A surface that mixes exposed aromatic rings with charged side chains poses an awkward chemical problem: a binder has to cover the rings without stranding charges and hydrogen-bonding groups away from water. The target, a DUF4279 domain-containing protein from Gammaproteobacteria, presented such a site, with phenylalanines and tyrosines scattered among arginines, lysines and acidic residues on its strands and loops.

Target sequence: MYCYDYRISLRVQHPTEAGAGIAARLDLEPAFSRDVGTGYRDRDGSLISGHAETRVVFVLERGKDGWLMDAWPALVDLLRARADVIGELLQEGASIGVRVGIFGKTAWAGFVLDQQLLRLLADLQLGFQVETYFPEPADTPGASDEVAGS

Starting minibinder, 94 residues: GRRRFRVDADDEGENPDLYERLQQNRIRAVDVDVDPDDVDDLTVTVNYKNDDGELEEAEVTDPWASRVGNRIYVTFGEYVVRLDLDSGTARLVH

Backbone model:
Amino acid sequence: MYCYDYRISLRVQHPTEAGAGIAARLDLEPAFSRDVGTGYRDRDGSLISGHAETRVVFVLERGKDGWLMDAWPALVDLLRARADVIGELLQEGASIGVRVGIFGKTAWAGFVLDQQLLRLLADLQLGFQVETYFPEPADTPGASDEVAGS
Amino acid sequence: GRRRFRVDADDEGENPDLYERLQQNRIRAVDVDVDPDDVDDLTVTVNYKNDDGELEEAEVTDPWASRVGNRIYVTFGEYVVRLDLDSGTARLVH
């Protein structure tokens, strides 16, 4: 019954292709992209060795005071439209997964992974990760008649 | 009223692998300015080293936040930063 805020993203790690190419093939705008083999400098300016793989993150959906179940149909459509590209990337050695963040307003939040979504994730060989951010006991009134305020 | 928080890439504490992700993108600090009572009123500024090693600032496009109790979680790019309203501190959590 309780609503929550949520974020759904697609994460791609690729051993050889640059992030711009991956984004173009998926026809998605990245929120983050870092290419394999790029060097970077530490705070002292010394060159550090490059990254072993490209990493790209696409934010697919954000919700405020909502339920993840309402986002599943759009996610399914998005993944189905890109199934061939996802398959190609996987054959090239990429690791691809859906990441869900839940920002709970109370100590409880839930969602249903329907069978259509579960079957699609398996068929596309996609990982699925849930990350939760709930109030700590000190952040809420508590589970019972806790006195509010000082 | 509006609050300002700062994440320093050098303040790794127990989580060096998390903070390494900031350093890999040349980010030295992240400044967050937010209204705790209306977290859509949010500005995130990244302080980074350019190709010449000089510090520059860039305002993040499309930052997003959610308040959870006395904490605010702010997302941008691949990062999640937690703001603690009681202590006035901020840290990278993802």

All structures and binding outcomes described here were computed, and none was measured in a laboratory. Each trial made one edit to the binder and was compared with the baseline, the best design up to that point.

## Trial 1: Gly77Leu

Gly77Leu was predicted to bind more tightly and became the baseline. The glycine, in a binder loop, had only grazed the target's Arg7, Ala31 and Phe32, whereas leucine packed against Phe32. The gain probably came from covering an aromatic surface with a nonpolar side chain where there had been none.

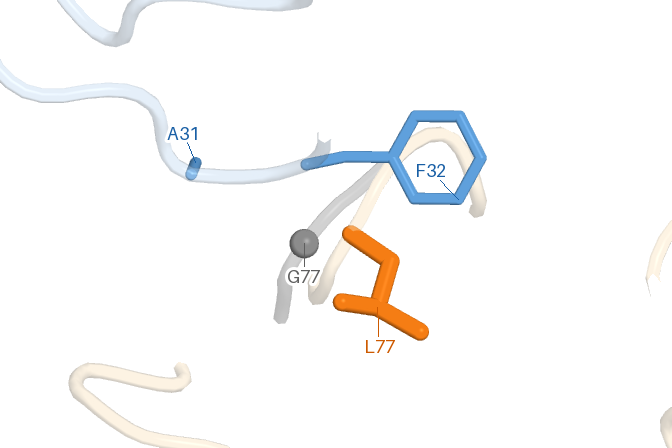
Gly77Leu, with the old residue in gray, the new side chain in orange and the target's Ala31 and Phe32 in blue. Here and below, any dashes link polar atoms that lie close in one sampled model; some don't hold up in repeat predictions, and the text doesn't count them.

## Trial 2: Arg26Leu

The calculation disfavored Arg26Leu, and the edit was dropped. This loop arginine had rested against target Tyr40 and hydrogen-bonded to the backbone of target Gly39. Leucine kept the ring contact but had no polar group to offer the backbone, which suggested that nonpolar packing alone served this position poorly.

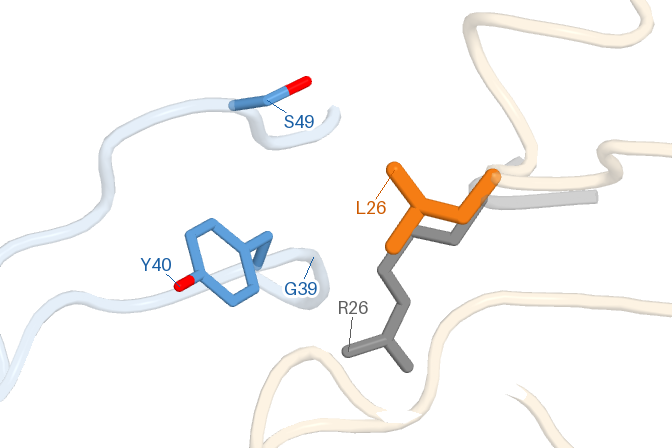
Arg26Leu beside the target's Gly39, Tyr40 and Ser49.

## Trial 3: Val80Leu

Val80Leu came out far ahead in the prediction and joined Leu77 in the baseline. From binder strand 7, valine had packed against target Tyr133. Leucine, longer by a carbon, kept that contact and also reached target Phe103. It likely filled a gap beside the rings, burying more nonpolar surface for a small change in size.

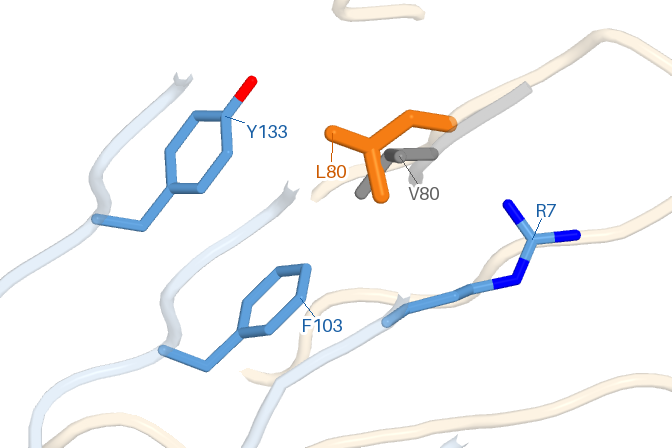
Val80Leu with the target's Arg7, Phe103 and Tyr133.

## Trial 4: Ala65Arg

Ala65Arg made a much poorer predicted binder and was not kept. Both residues formed a backbone hydrogen bond from strand 5 to target Lys64, but arginine added no contact, and the salt bridge between binder Asp40 and that lysine disappeared. A long, positive side chain may have repelled the lysine or competed for its acidic partner.

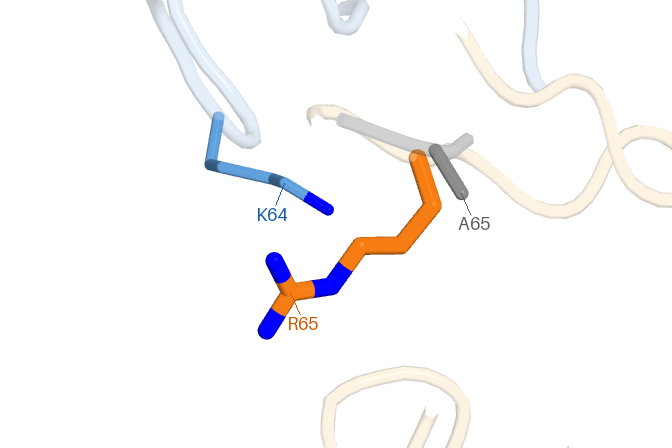
Ala65Arg next to the target's Lys64.

## Trial 5: Ser66Val

With Ser66Val, the design was predicted to bind more weakly, so serine stayed in strand 5. Valine still lay against target Asp5 and Phe103 but lacked the hydroxyl that had hydrogen-bonded to Asp5. Binder Trp64 also lost contact with Asp5, and binder Arg67 lost its backbone hydrogen bond to target Lys105. Besides removing a polar partner, the branched side chain may have disturbed the seating of the strand.

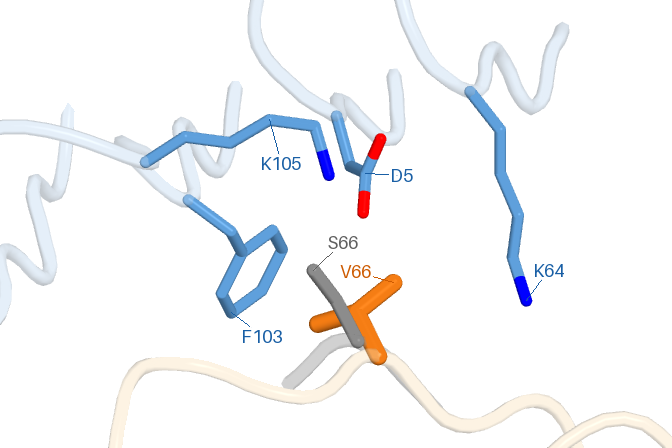
Ser66Val among the target's Asp5, Lys64, Phe103 and Lys105.

## Trial 6: Trp64Glu

Trp64Glu came out behind in the prediction and was set aside. The strand 5 tryptophan had spread across the target's Asp5, Tyr6, Arg7, Arg62, Lys64 and Phe103. Glutamate formed salt bridges with Arg7 and Arg62 but packed only against Arg62. Binder Asp62 meanwhile lost its own bridge to that arginine, and binder Arg67 its backbone bond to target Lys105. The new charge pairs apparently could not replace the broad cover of an indole ring.

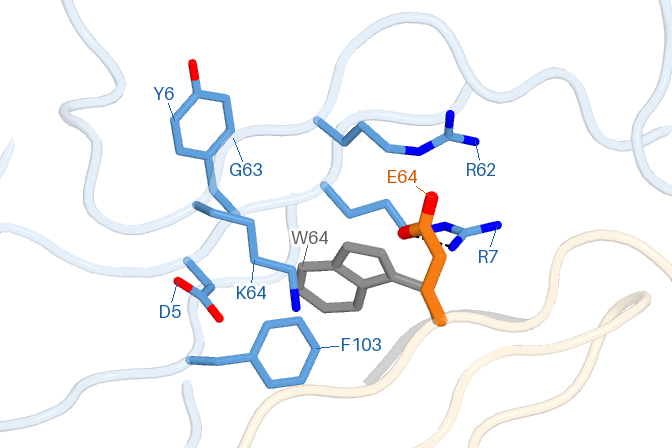
Trp64Glu with the target's Asp5, Tyr6, Arg7, Arg62, Gly63, Lys64 and Phe103.

## Trial 7: Gln23Arg

Gln23Arg was predicted to bind about as well as the baseline, which stood. The helix 1 glutamine had only brushed the target stretch from Tyr40 to Arg43, and arginine merely skimmed Tyr40. Neither was firmly engaged in this comparison, consistent with the neutral result.

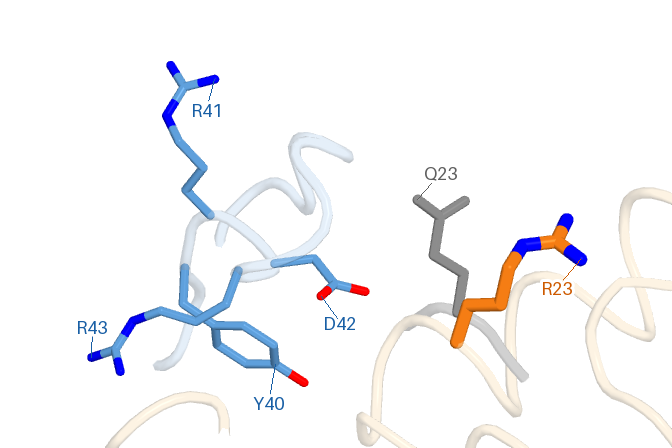
Gln23Arg near the target's Tyr40, Arg41, Asp42 and Arg43.

## Trial 8: Asp51Tyr

The calculation was indifferent to Asp51Tyr, and it was not adopted. The loop aspartate had no lasting target contact, and tyrosine only just reached target Gly39. Elsewhere, binder Arg26 gained packing against target Tyr40 while binder Trp64 lost it against target Arg7. The added ring seemed too peripheral to bury useful surface.

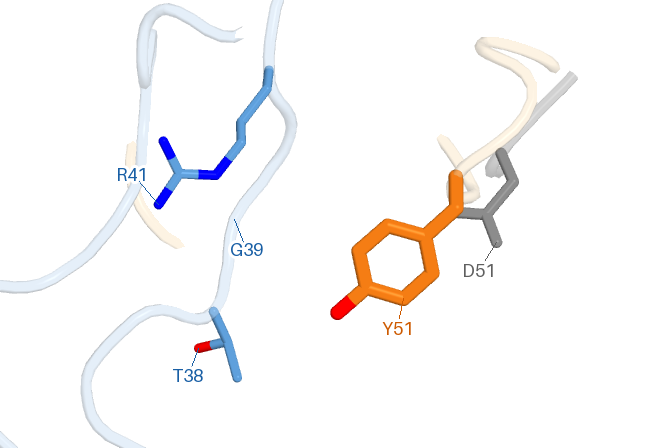
Asp51Tyr with the target's Thr38, Gly39 and Arg41.

## Trial 9: Asn25Ala

Asn25Ala was predicted to bind far worse and was discarded. From helix 1, asparagine had packed against target Phe32 and hydrogen-bonded to target Arg34, while alanine held no stable contact. Binder Trp64 also lost its packing with target Arg7, and binder Arg67 its backbone bond to target Lys105. By combining packing with a directional bond, the small amide may have helped position the whole binder.

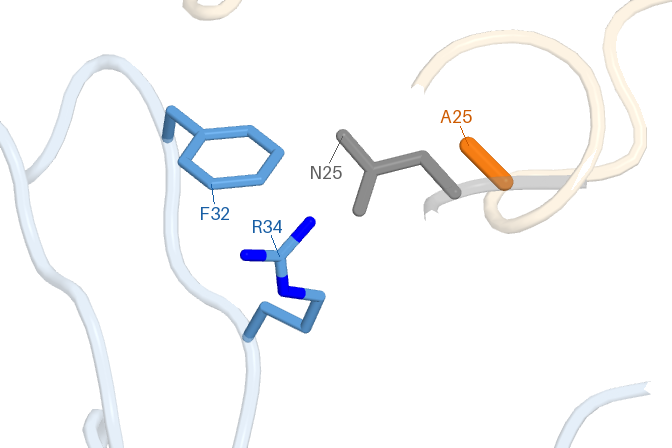
Asn25Ala beside the target's Phe32 and Arg34.

## Trial 10: Arg26Asn

Arg26Asn gave a better predicted binder and was carried forward with Leu77 and Leu80. In the baseline it replaced, the loop arginine made only glancing contact with target Gly39. Asparagine instead hydrogen-bonded to the backbone of target Arg41. Together with the leucine variant, this pointed to a preference for a short polar side chain able to engage the target's main chain. Removing the positive charge was unlikely to be the whole reason, since leucine had removed it too.

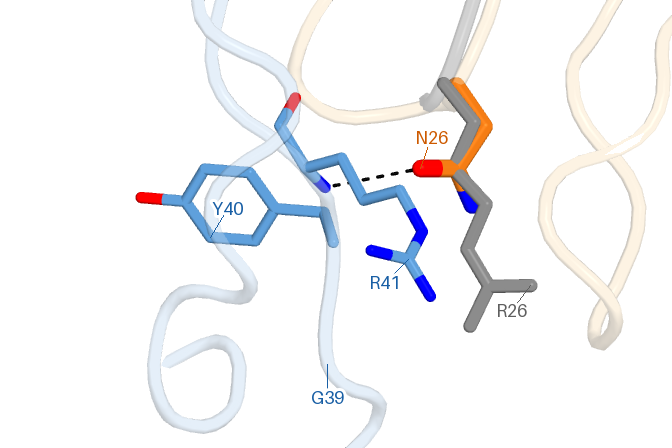
Arg26Asn alongside the target's Gly39, Tyr40 and Arg41.

## Trial 11: Asp40Glu

Asp40Glu came out roughly level in the prediction, so aspartate remained. Either acid formed a salt bridge from this binder loop to target Lys64. The loop and the flexible lysine presumably accommodated the extra methylene group.

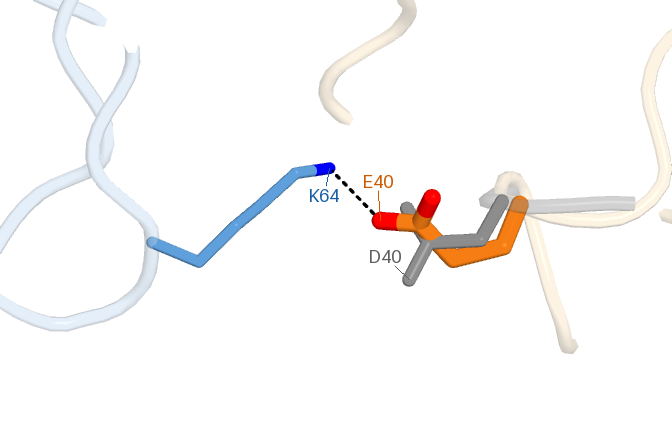
Asp40Glu with the target's Lys64.

## Trial 12: Glu12Gly

Glu12Gly left predicted binding essentially unchanged and was not retained. The loop glutamate had formed a salt bridge with target Arg43, and glycine made no persistent contact. The bridge seemed to contribute little, as is common when water competes for both charges.

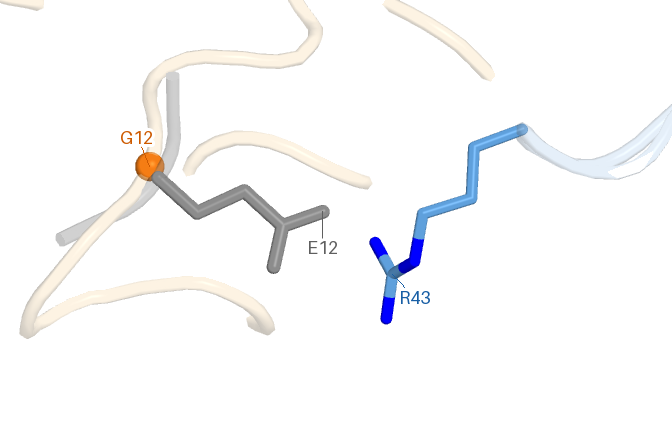
Glu12Gly near the target's Arg43.

## Trial 13: Pro63Tyr

Pro63Tyr was strongly disfavored by the calculation, and proline stayed. In the loop before strand 5, it had only lightly touched target Arg62. The variant could not be placed reliably on the target, so its contacts offered no explanation. Proline's rigidity may have shaped the approach to the strand, or tyrosine may have been too bulky.

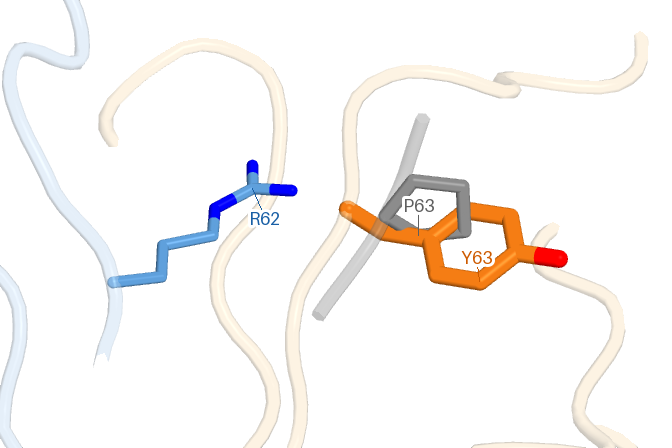
Pro63Tyr laid onto the earlier design's pose, beside the target's Arg62.

## Trial 14: Asp10Gly

Asp10Gly was neither favored nor disfavored by the calculation, leaving the baseline as it was. By this stage the loop aspartate had only marginal contact with target Arg43, and glycine had no steady partner. Binder Arg28 gained a hydrogen bond to the backbone of target Arg41, without evident net benefit.

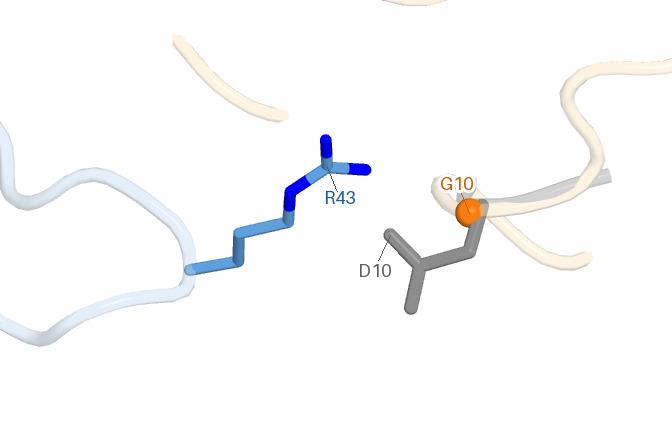
Asp10Gly with the target's Arg43.

## Trial 15: Tyr73Phe

Tyr73Phe was predicted to bind more weakly and was dropped. Both rings packed from strand 6 against target Phe103 and Tyr133. Binder Lys49 gained contact with target Arg41, while binder Trp64 lost its packing with target Arg7. The contacts did not clearly explain the result, since the deleted hydroxyl had shown no hydrogen bond to the target.

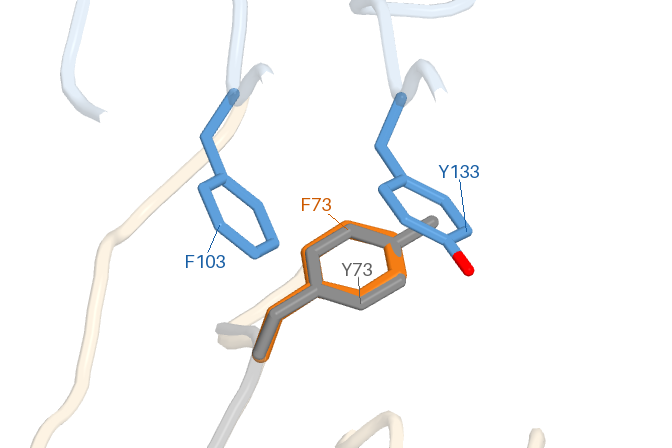
Tyr73Phe beside the target's Phe103 and Tyr133.

## Trial 16: Val68Phe

Val68Phe fell far behind in the prediction, so valine was kept. It had nestled from strand 5 against the target's Phe103, Phe134 and Pro135, whereas the variant yielded no dependable bound arrangement. A plausible reading was that valine already filled the available space and a phenyl ring overcrowded it.

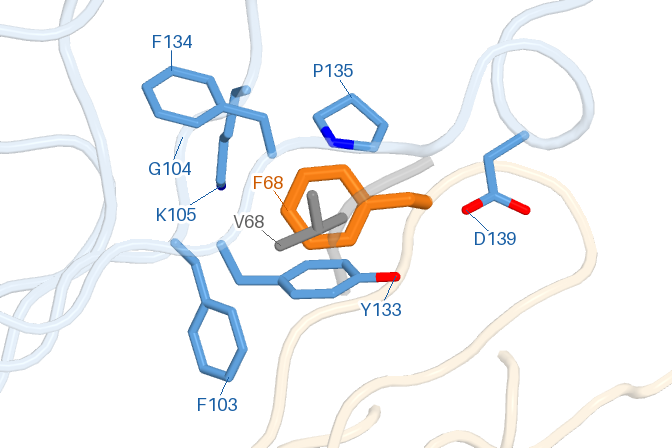
Val68Phe laid onto the earlier design's pose, with target residues including Phe103, Phe134 and Pro135.

## Trial 17: Ser66Thr

Ser66Thr was a poorer predicted binder and was not adopted. Threonine preserved the hydrogen bond to target Asp5 and the packing against Asp5 and Phe103, although binder Trp64 no longer packed against target Arg7. A hydroxyl was therefore not sufficient. Threonine and valine both branch at the beta carbon, so bulk close to the backbone was their likely shared liability.

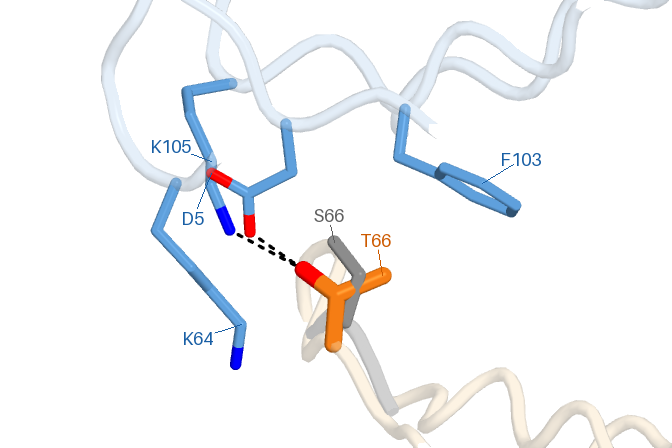
Ser66Thr among the target's Asp5, Lys64, Phe103 and Lys105.

## Trial 18: Asp62Asn

Asp62Asn was predicted to bind much like the baseline, which was retained. The binder's loop aspartate had made a salt bridge and a backbone hydrogen bond with target Arg62, a residue that asparagine scarcely met. Binder Asp10 gained packing and a salt bridge with target Arg43, though binder Arg28 also brought a like charge near it. These changes may have offset one another.

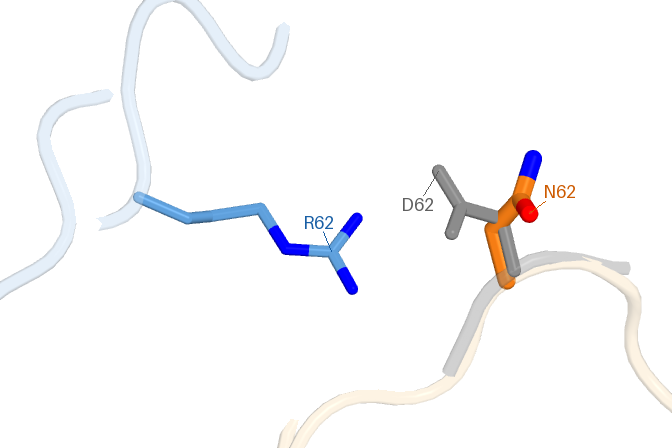
Asp62Asn next to the target's Arg62.

## The resulting design

The best design overall carried Arg26Asn + Gly77Leu + Val80Leu and was predicted to bind far more tightly than the start, with a confidently modelled interface.

Final sequence: GRRRFRVDADDEGENPDLYERLQQNNIRAVDVDVDPDDVDDLTVTVNYKNDDGELEEAEVTDPWASRVGNRIYVTFLEYLVRLDLDSGTARLVH

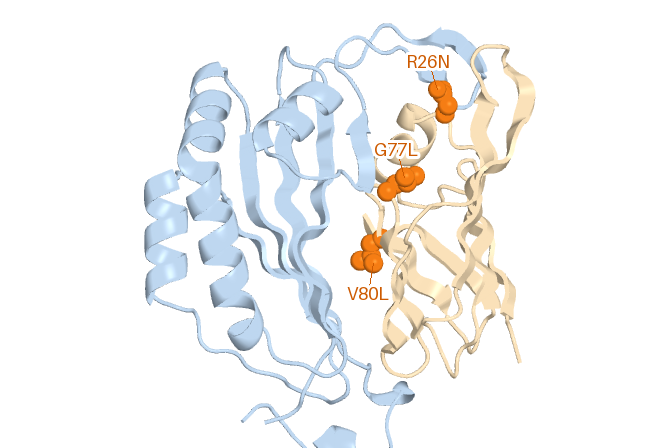
The whole final complex, with the target in pale blue, the binder in pale orange and side chains that differ from the start as orange spheres.

The predictions favored closely fitted cover for the target's aromatic rings. Around target Phe103 and Tyr133, that meant leucine at binder position 80, tyrosine at 73, a compact valine at 68 and a broad tryptophan at 64. At target Phe32, it meant binder Leu77 and Asn25. Short polar side chains were preferred where hydrogen-bond partners lay close: binder Asn25 near target Arg34, binder Asn26 at the backbone of target Arg41, and an unbranched Ser66 on the binder facing target Asp5.

The calculation was especially unforgiving along binder strand 5, whose backbone bonded to target Lys64 and Lys105, and at the proline just before it. It argued against aromatic replacements for binder Pro63 and Val68, arginine at 65, branching at 66 and trading the ring at 64 for an acid. By contrast, the edits tried at binder positions 10, 12, 23, 40, 51 and 62 made little predicted difference. For all the charge on this target, the predictions favored well-sized nonpolar side chains and well-placed hydrogen bonds over additional salt bridges.